Researcher: The target is shikimate kinase from Paenibacillus: MSDIILFRGRPGVGKTTISDQLSSQLHIPIIRKDDFYDVIAGYHDDHEQRNKVSYGILFRLLESNKKMNGSFILDFPFNQEEDMNRFSNWLKEHNYDLKSVLCICSNEKIWAERFNVRCINPKPNQLITDFLELKKYYVDLSIKPFEGELVVDTIDKLETIMNKITNYINRV

The starting design is an 81-residue minibinder: MDLDNYVVSILEVGDYAYVIFTFEDGSILVYVIEKEKLDKLPEIVDEVLEKAAESIKNGEISVEELENGFFLVIPVGVEEN

Backbone model:
């Protein structure tokens, strides 16, 4: 049974550092929505079309991998409860074991600083580059942890966060 | 891995077709072509697969541009050296 380690969280919370560290430690490939999104952005002006392609590629990869027992780290939003429920069910049907990590940043000043740094040279995936606009958008989106999902706060020390994640993914 | 055995699926979005090659080792190759040029796919498949073979042998995730599009190679797993 292959493991899927999913990282979720709002832009700028600091999940890239954590997911990169885990990928390096476990020698597991990491697949990021934004890497697909930014490559295809020149072919589509529409966010929904770019998303459709990005997720379509992900599902084709996961379908092709189910025979090979490969594990993946994913950096994909799955922001809405319905989308996450459908993804979780799909993974179960395809013999994947889901370990999901929701990254938050409980210090708004640190979150704003991280977000603003990544927006200096914005890539196509960065549709919102103003922190107040970002907050307003994600108030309406209402990202909640799922049952069995690990929540980590990126204001904690990296070593502490990595220990929590390692213990969580090694759980039986 | 054996790039001669694959399944093709097509994901059409907007004016483009994303031609997705799925190989027996689980790796995936994505090639982008304008929908109106999709009938030319048989003429260019060998070139696309030849370049993908180089990337897959390296075991790396890569994006390579072609004159008539681009492809994204996602090899399954990471080999430790």
């Amino acid at each position: 049974m292959s493991d899927i380690i999913l990282f979720r969280g709002r832009p700028g919370v600091g999940k890239t550092t954590i997911s990169d560290q885990l990928s390096s430690q476990l020698h597991i490939p990491i697949i990021r929505k934004d890497d697909f999104y930014d490559v295809i952005a020149g072919y589509h002006d529409d966010h929904e079309q770019r998303n459709k392609v990005s997720y379509g590629i992900l599902f084709r990869l996961l379908e092709s991998n189910k025979k090979m027992n490969g594990s993946f780290i994913l950096d994909f939003p799955f922001n809405q409860e319905e989308d996450m429920n459908r993804f979780s069910n799909w993974l179960k049907e395809h013999n994947y074991d889901l370990k999901s990590v929701l990254c938050i940043c409980s210090n708004e000043k640190i979150w704003a600083e991280r977000f603003n740094v990544r927006c200096i040279n914005p890539k196509p995936n960065q549709l919102i580059t103003d922190f107040l606009e970002l907050k307003k958008y994600y108030v309406d989106l209402s990202i909640k942890p799922f049952e069995g999902e690990l929540v980590v706060d990126t204001i904690d020390k990296l070593e502490t966060i990595m220990n929590k994640i390692t213990n969580y993914i090694n759980r039986v | 891995m054996d790039l001669d055995n694959y399944v093709v699926s097509i994901l059409e979005v907007g004016d483009y077709a994303y031609v997705i090659f799925t190989f027996e080792d689980g790796s995936i190759l994505v090639y982008v072509i304008e929908k109106e040029k999709l009938d030319k796919l048989p003429e260019i498949v060998d070139e696309v697969l030849e370049k993908a073979a180089e990337s897959i042998k390296n075991g790396e995730i890569s994006v390579e541009e072609l004159e008539n599009g681009f492809f994204l190679v996602i090899p399954v797993g990471v080999e430790e050296n």

How does it sit?

Modeller: Its strands lie across the target's helices. Binder V13, Y18, V30 and L72 cover a largely hydrophobic patch including target F36, I40, V53 and I57, while binder S9 hydrogen-bonds to target R60. All structures and outcomes here are computed, with nothing measured in a lab. Each variant is compared with the reference, the best design so far, and replacements always name binder residues.

Researcher: Loop residue D25 grazes target M68, and V63 grazes target V39. Is the D25E, V63E variant predicted to bind more strongly or weakly?

Modeller: Neither, about on par. Both glutamates remain marginal, with E25 also brushing target N65. The reference stays.

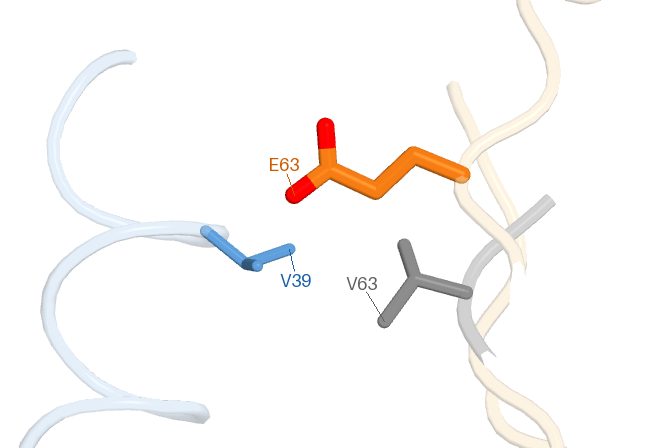
V63E beside target V39, with the old side chain gray, the new orange and the target blue. The close-ups each come from a single predicted structure, whose polar contacts are dashed; the text goes by what most predictions agree on, which may be fewer bonds.

Researcher: I20, on strand 2, packs against target R60. Does I20D with D25W improve predicted binding?

Modeller: No, it worsens it, and no reliable pose emerges. Aspartate might seem to suit arginine, but it removes hydrophobic surface and favors strands poorly. The tryptophan could also be responsible.

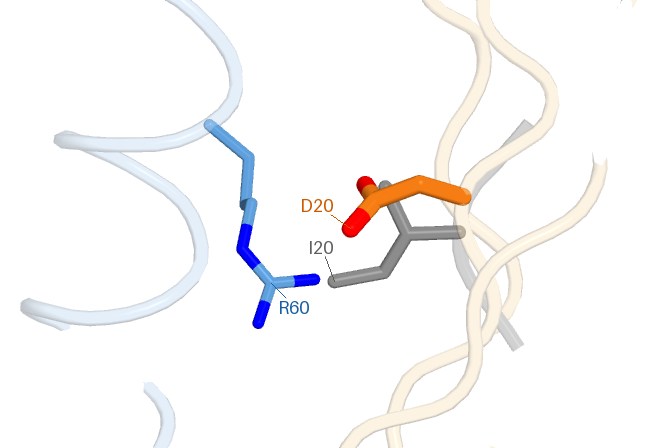
I20D near target R60, overlaid on the earlier pose.

Researcher: V13, on strand 1, meets target H44, Q49, K52 and V53, and loop residue V78 grazes target H27. V13N, V63D and V78E together would impair predicted recognition. True?

Modeller: True, and the placement becomes uncertain. Three nonpolar side chains turn polar at once, so none can be singled out.

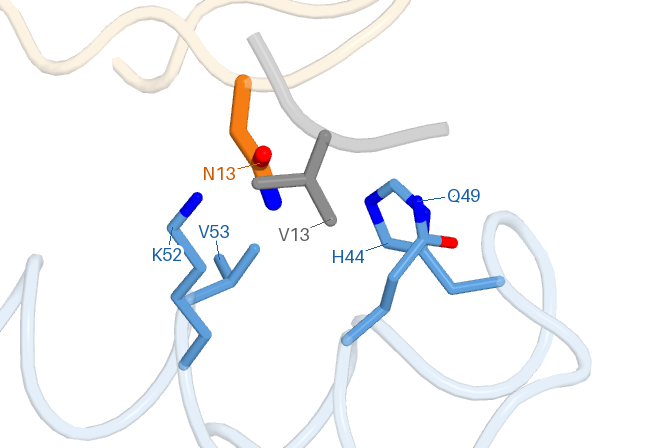
V13N with target H44, Q49, K52 and V53.

Researcher: S9 bonds to target R60, and Y16 rests on target Y43. Is S9N, Y16F, V78F predicted stronger or weaker?

Modeller: Weaker. N9 bonds to target R60 and E63, F16 keeps Y43, and F78 finds no steady partner. The contacts don't explain the decline.

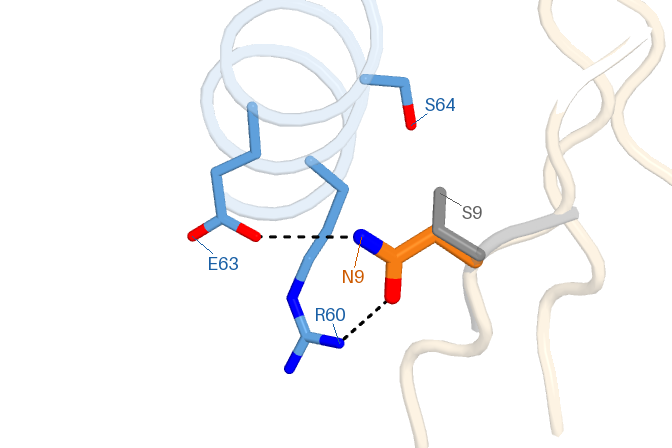
S9N near target R60, E63 and S64, with the old binder overlaid on the new pose.

Researcher: T22, on strand 2, packs against target S64, while loop residue E79 has no steady contact. Do T22Q, V78K and E79K improve predicted binding?

Modeller: Yes, greatly, and this becomes the reference. Q22 keeps S64 and hydrogen-bonds to the backbone of target R60, while binder V76 gains target F72. Glutamine's reach may help, but so may the changed charge, although neither lysine holds a steady contact.

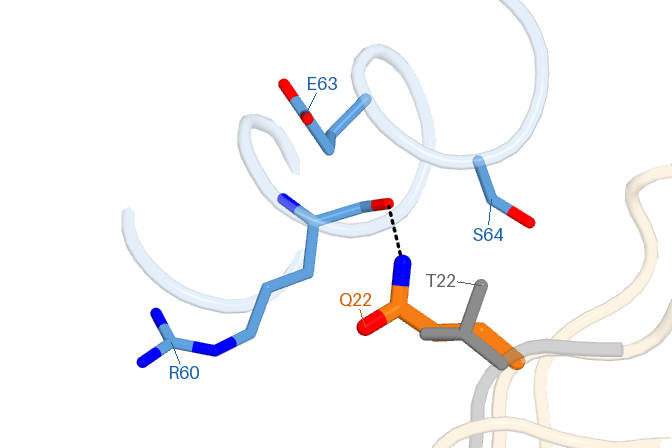
T22Q with target R60, E63 and S64.

Researcher: V13 occupies its four-residue site, F23 grazes target S64, and I74 packs on target F36 and L61. V13I, F23L and I74F would impair predicted recognition. True?

Modeller: True, severely. I13 keeps only target K52 and V53, F74 keeps only F36, and L23 loses touch. The larger side chains may fit poorly, or F23 may support the binder's fold.

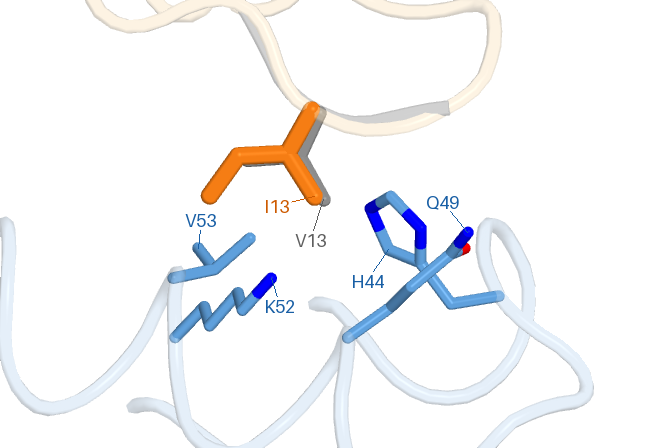
V13I with target H44, Q49, K52 and V53.

Researcher: L11 lies over target G56, Y16 on target Y43 and H44, and V32 on Y43. Is L11F, Y16L, V32I predicted stronger or weaker?

Modeller: Much weaker. The pose shifts: F11 spreads over target V53, G56, I57 and R60, L16 keeps its partners, and I32 leaves Y43. Glycine lets a helix be approached closely, so a bulky ring there may displace the sheet.

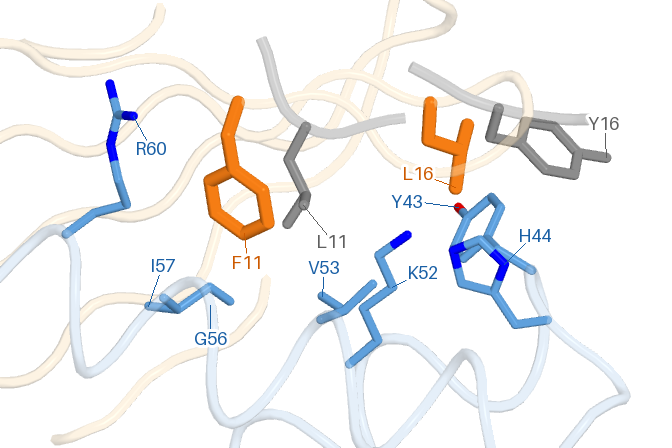
L11F and Y16L with target Y43, H44, K52, V53, G56, I57 and R60.

Researcher: Besides Y16 on those two rings, V76 packs on target F72, and S27 has no steady partner. Do Y16R, S27F and V76K improve predicted binding?

Modeller: No, they make it far worse. In a shifted pose, R16 keeps target Y43, K76 lies against target H27, and F27 makes no lasting contact. Losing valine's hydrophobic packing is one possible cost.

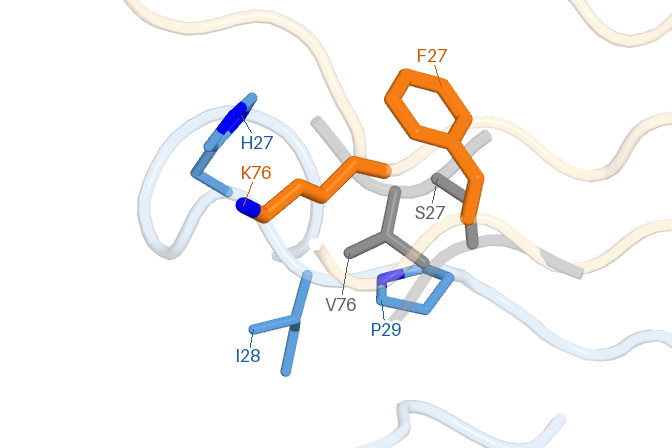
V76K and S27F near target H27, I28 and P29, with the old binder overlaid on the new pose.

Researcher: F23 brushes target S64, and D25 brushes target N65 and M68. F23V with D25K would impair predicted recognition. True?

Modeller: True, badly. Neither new residue keeps contact, and binder G26 loses its backbone bond to target N65. The pair may disturb this loop's shape.

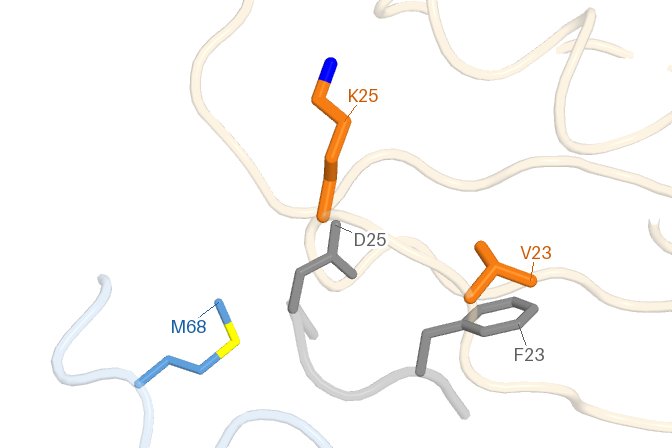
D25K and F23V near target M68.

Researcher: I28 packs on target L61, and V63 now on target V39. Is F23Y, I28V, V63P predicted stronger or weaker?

Modeller: Much weaker. V28 and P63 keep their partners and Y23 grazes target M68, but the pose moves. Proline lacks a backbone amide hydrogen and may disrupt strand 4, though it isn't tested alone.

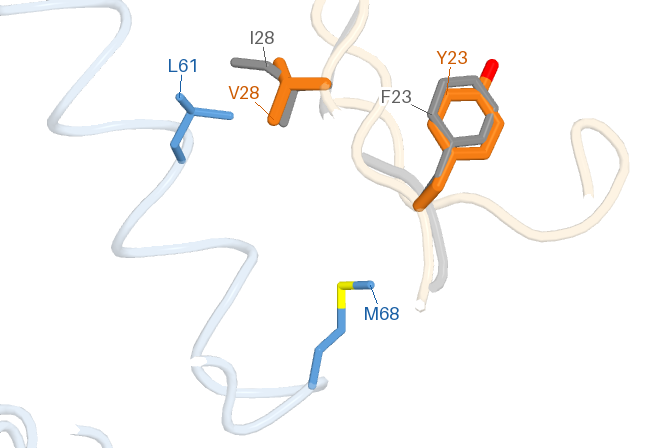
I28V and F23Y near target L61 and M68, with the old binder overlaid on the new pose.

Researcher: Y18 packs on target I40, H44 and V53 and bonds to H44. E24 grazes target M68, and F70 covers target V39 and Y43. Do Y18K, E24Q and F70A improve predicted binding?

Modeller: No, it becomes far worse, with no dependable pose. Two rings disappear, and lysine probably cannot reproduce tyrosine's combination of broad packing and a well-placed hydroxyl.

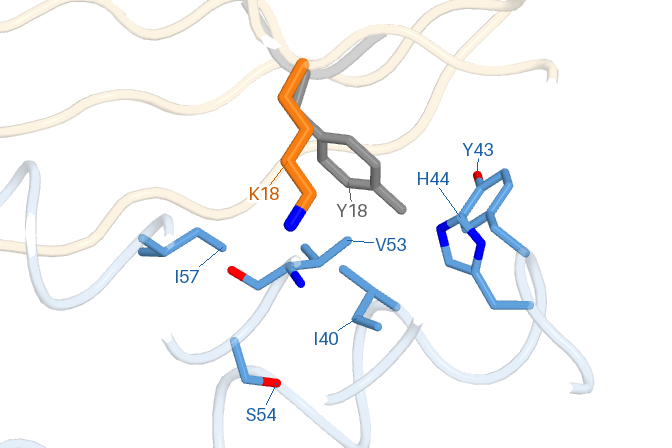
Y18K among target I40, Y43, H44, V53, S54 and I57, overlaid on the earlier pose.

Researcher: With L11 over target G56 and F23 near target S64, L11F plus F23Y would impair predicted recognition. True?

Modeller: True, severely. F11 adds target R60, and Y23 still grazes S64. Every variant replacing L11 or F23 fares badly, suggesting a tight fit or a structural role, but neither replacement is isolated.

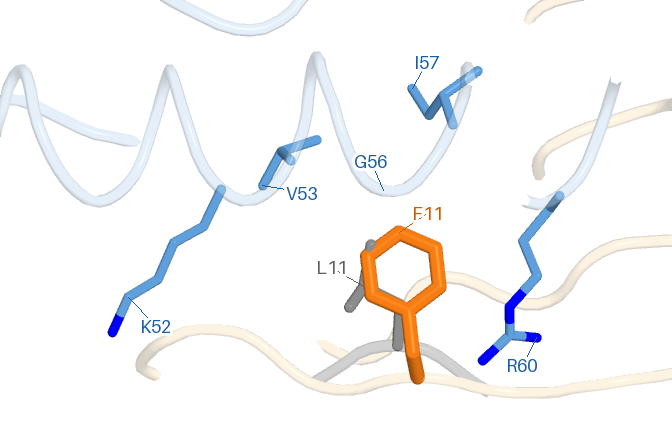
L11F with target K52, V53, G56, I57 and R60.

Researcher: Y16 meets target Y43 and H44. In the loops, I61 grazes target D35 and G77 has no steady contact. Is Y16R, I61L, G77P predicted stronger or weaker?

Modeller: Stronger, and it becomes the reference. P77 packs on target S23 and S24, R16 keeps Y43, and binder L61 stays marginal. The pose shifts, bringing binder V7 onto target K67 and M68 and breaking the S9 bond to target R60. Proline may steady the loop. Y16R and a similar shift accompanied an earlier decline, so they don't ensure a gain.

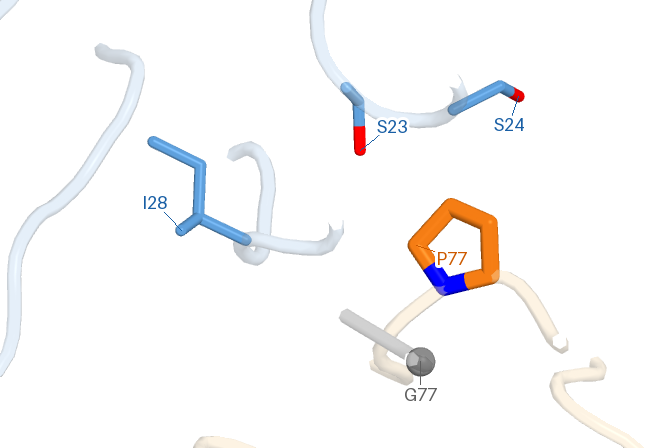
G77P near target S23, S24 and I28, with the old binder overlaid on the new pose.

Researcher: I74 packs on target F36, and K79 now on target H27. Do I74F and K79Q improve predicted binding?

Modeller: No, they worsen it, although F74 adds target I31 and D35, and Q79 keeps H27. Both I74F variants decline, hinting that the ring fits poorly, but the lost charge could matter too.

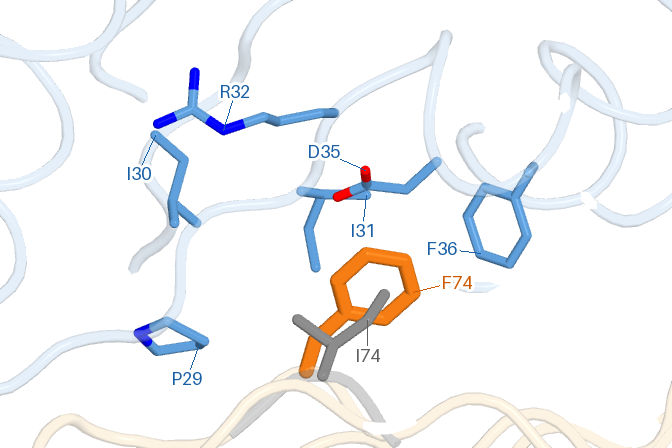
I74F with target P29, I30, I31, R32, D35 and F36.

Researcher: V13 now reaches only target V53, and F70 covers target V39 and Y43. V13Y with F70K would impair predicted recognition. True?

Modeller: Not true; it improves, giving a new reference. Y13 spans target H44, Q49, K52 and V53, and K70 keeps Y43. Binder V32 gains Y43, and I74 gains target I31. Tyrosine may suit this partly polar site, while lysine's long chain can lie along a ring.

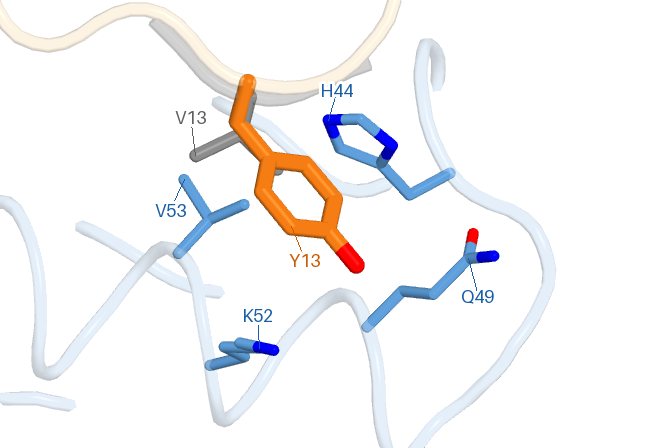
V13Y with target H44, Q49, K52 and V53.

Researcher: Y13 has those four partners, and E65, on strand 4, grazes target Y43. Is Y13N, E65A predicted stronger or weaker?

Modeller: Neither, about level, so the reference stays. N13 keeps only target V53, and A65 loses contact. The tyrosine therefore seems dispensable, and cannot simply be credited with the previous gain.

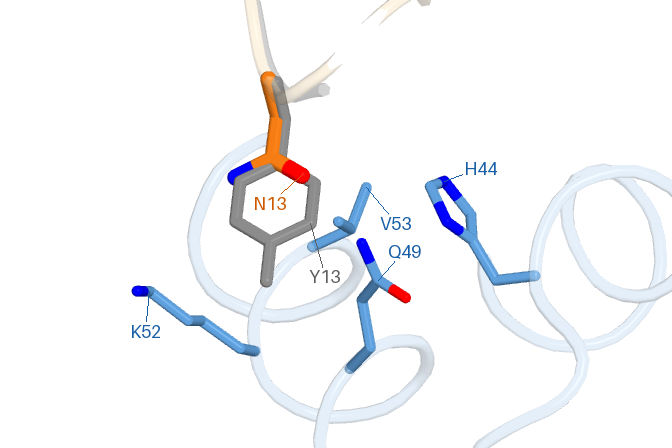
Y13N with target H44, Q49, K52 and V53.

Researcher: Which design is best overall?

Modeller: The one carrying Y13, R16, Q22, L61, K70, P77, K78 and K79: MDLDNYVVSILEYGDRAYVIFQFEDGSILVYVIEKEKLDKLPEIVDEVLEKAAESIKNGELSVEELENGKFLVIPVPKKEN

Its predicted binding is far better than the start's, with a confidently modelled interface.

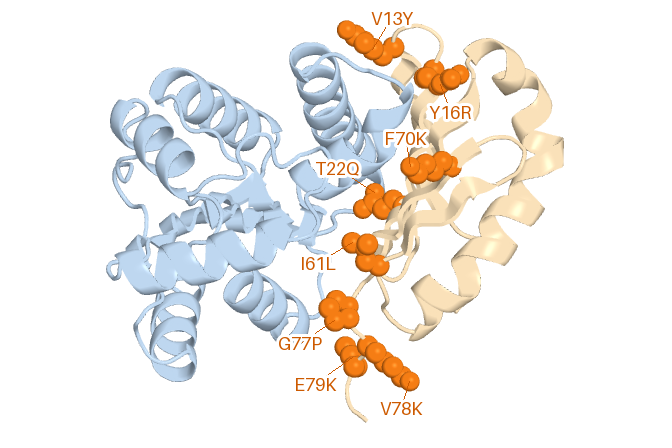
The final complex, with the target pale blue, the binder pale orange and changed side chains as orange spheres.

Researcher: What does this target want?

Modeller: The predictions favor a sheet with aliphatic side chains at binder 11, 20, 28, 30, 72 and 74, covering target F36, G56, I57 and L61, and a tyrosine at 18 bonding to target H44. Around that core, they favor glutamine at 22, now bonded to target N65, long side chains at 16 and 70 against target Y43, and valine and proline at 76 and 77 near target P29 and S24. Position 13 accepts a large or small polar residue.

They disfavor variants with rings at 11 or 74, charges at 18 or 20, proline in strand 4, or any tested replacement of F23. All were combined changes, so individual roles remain inferences, and extra contacts alone do not ensure better predicted binding.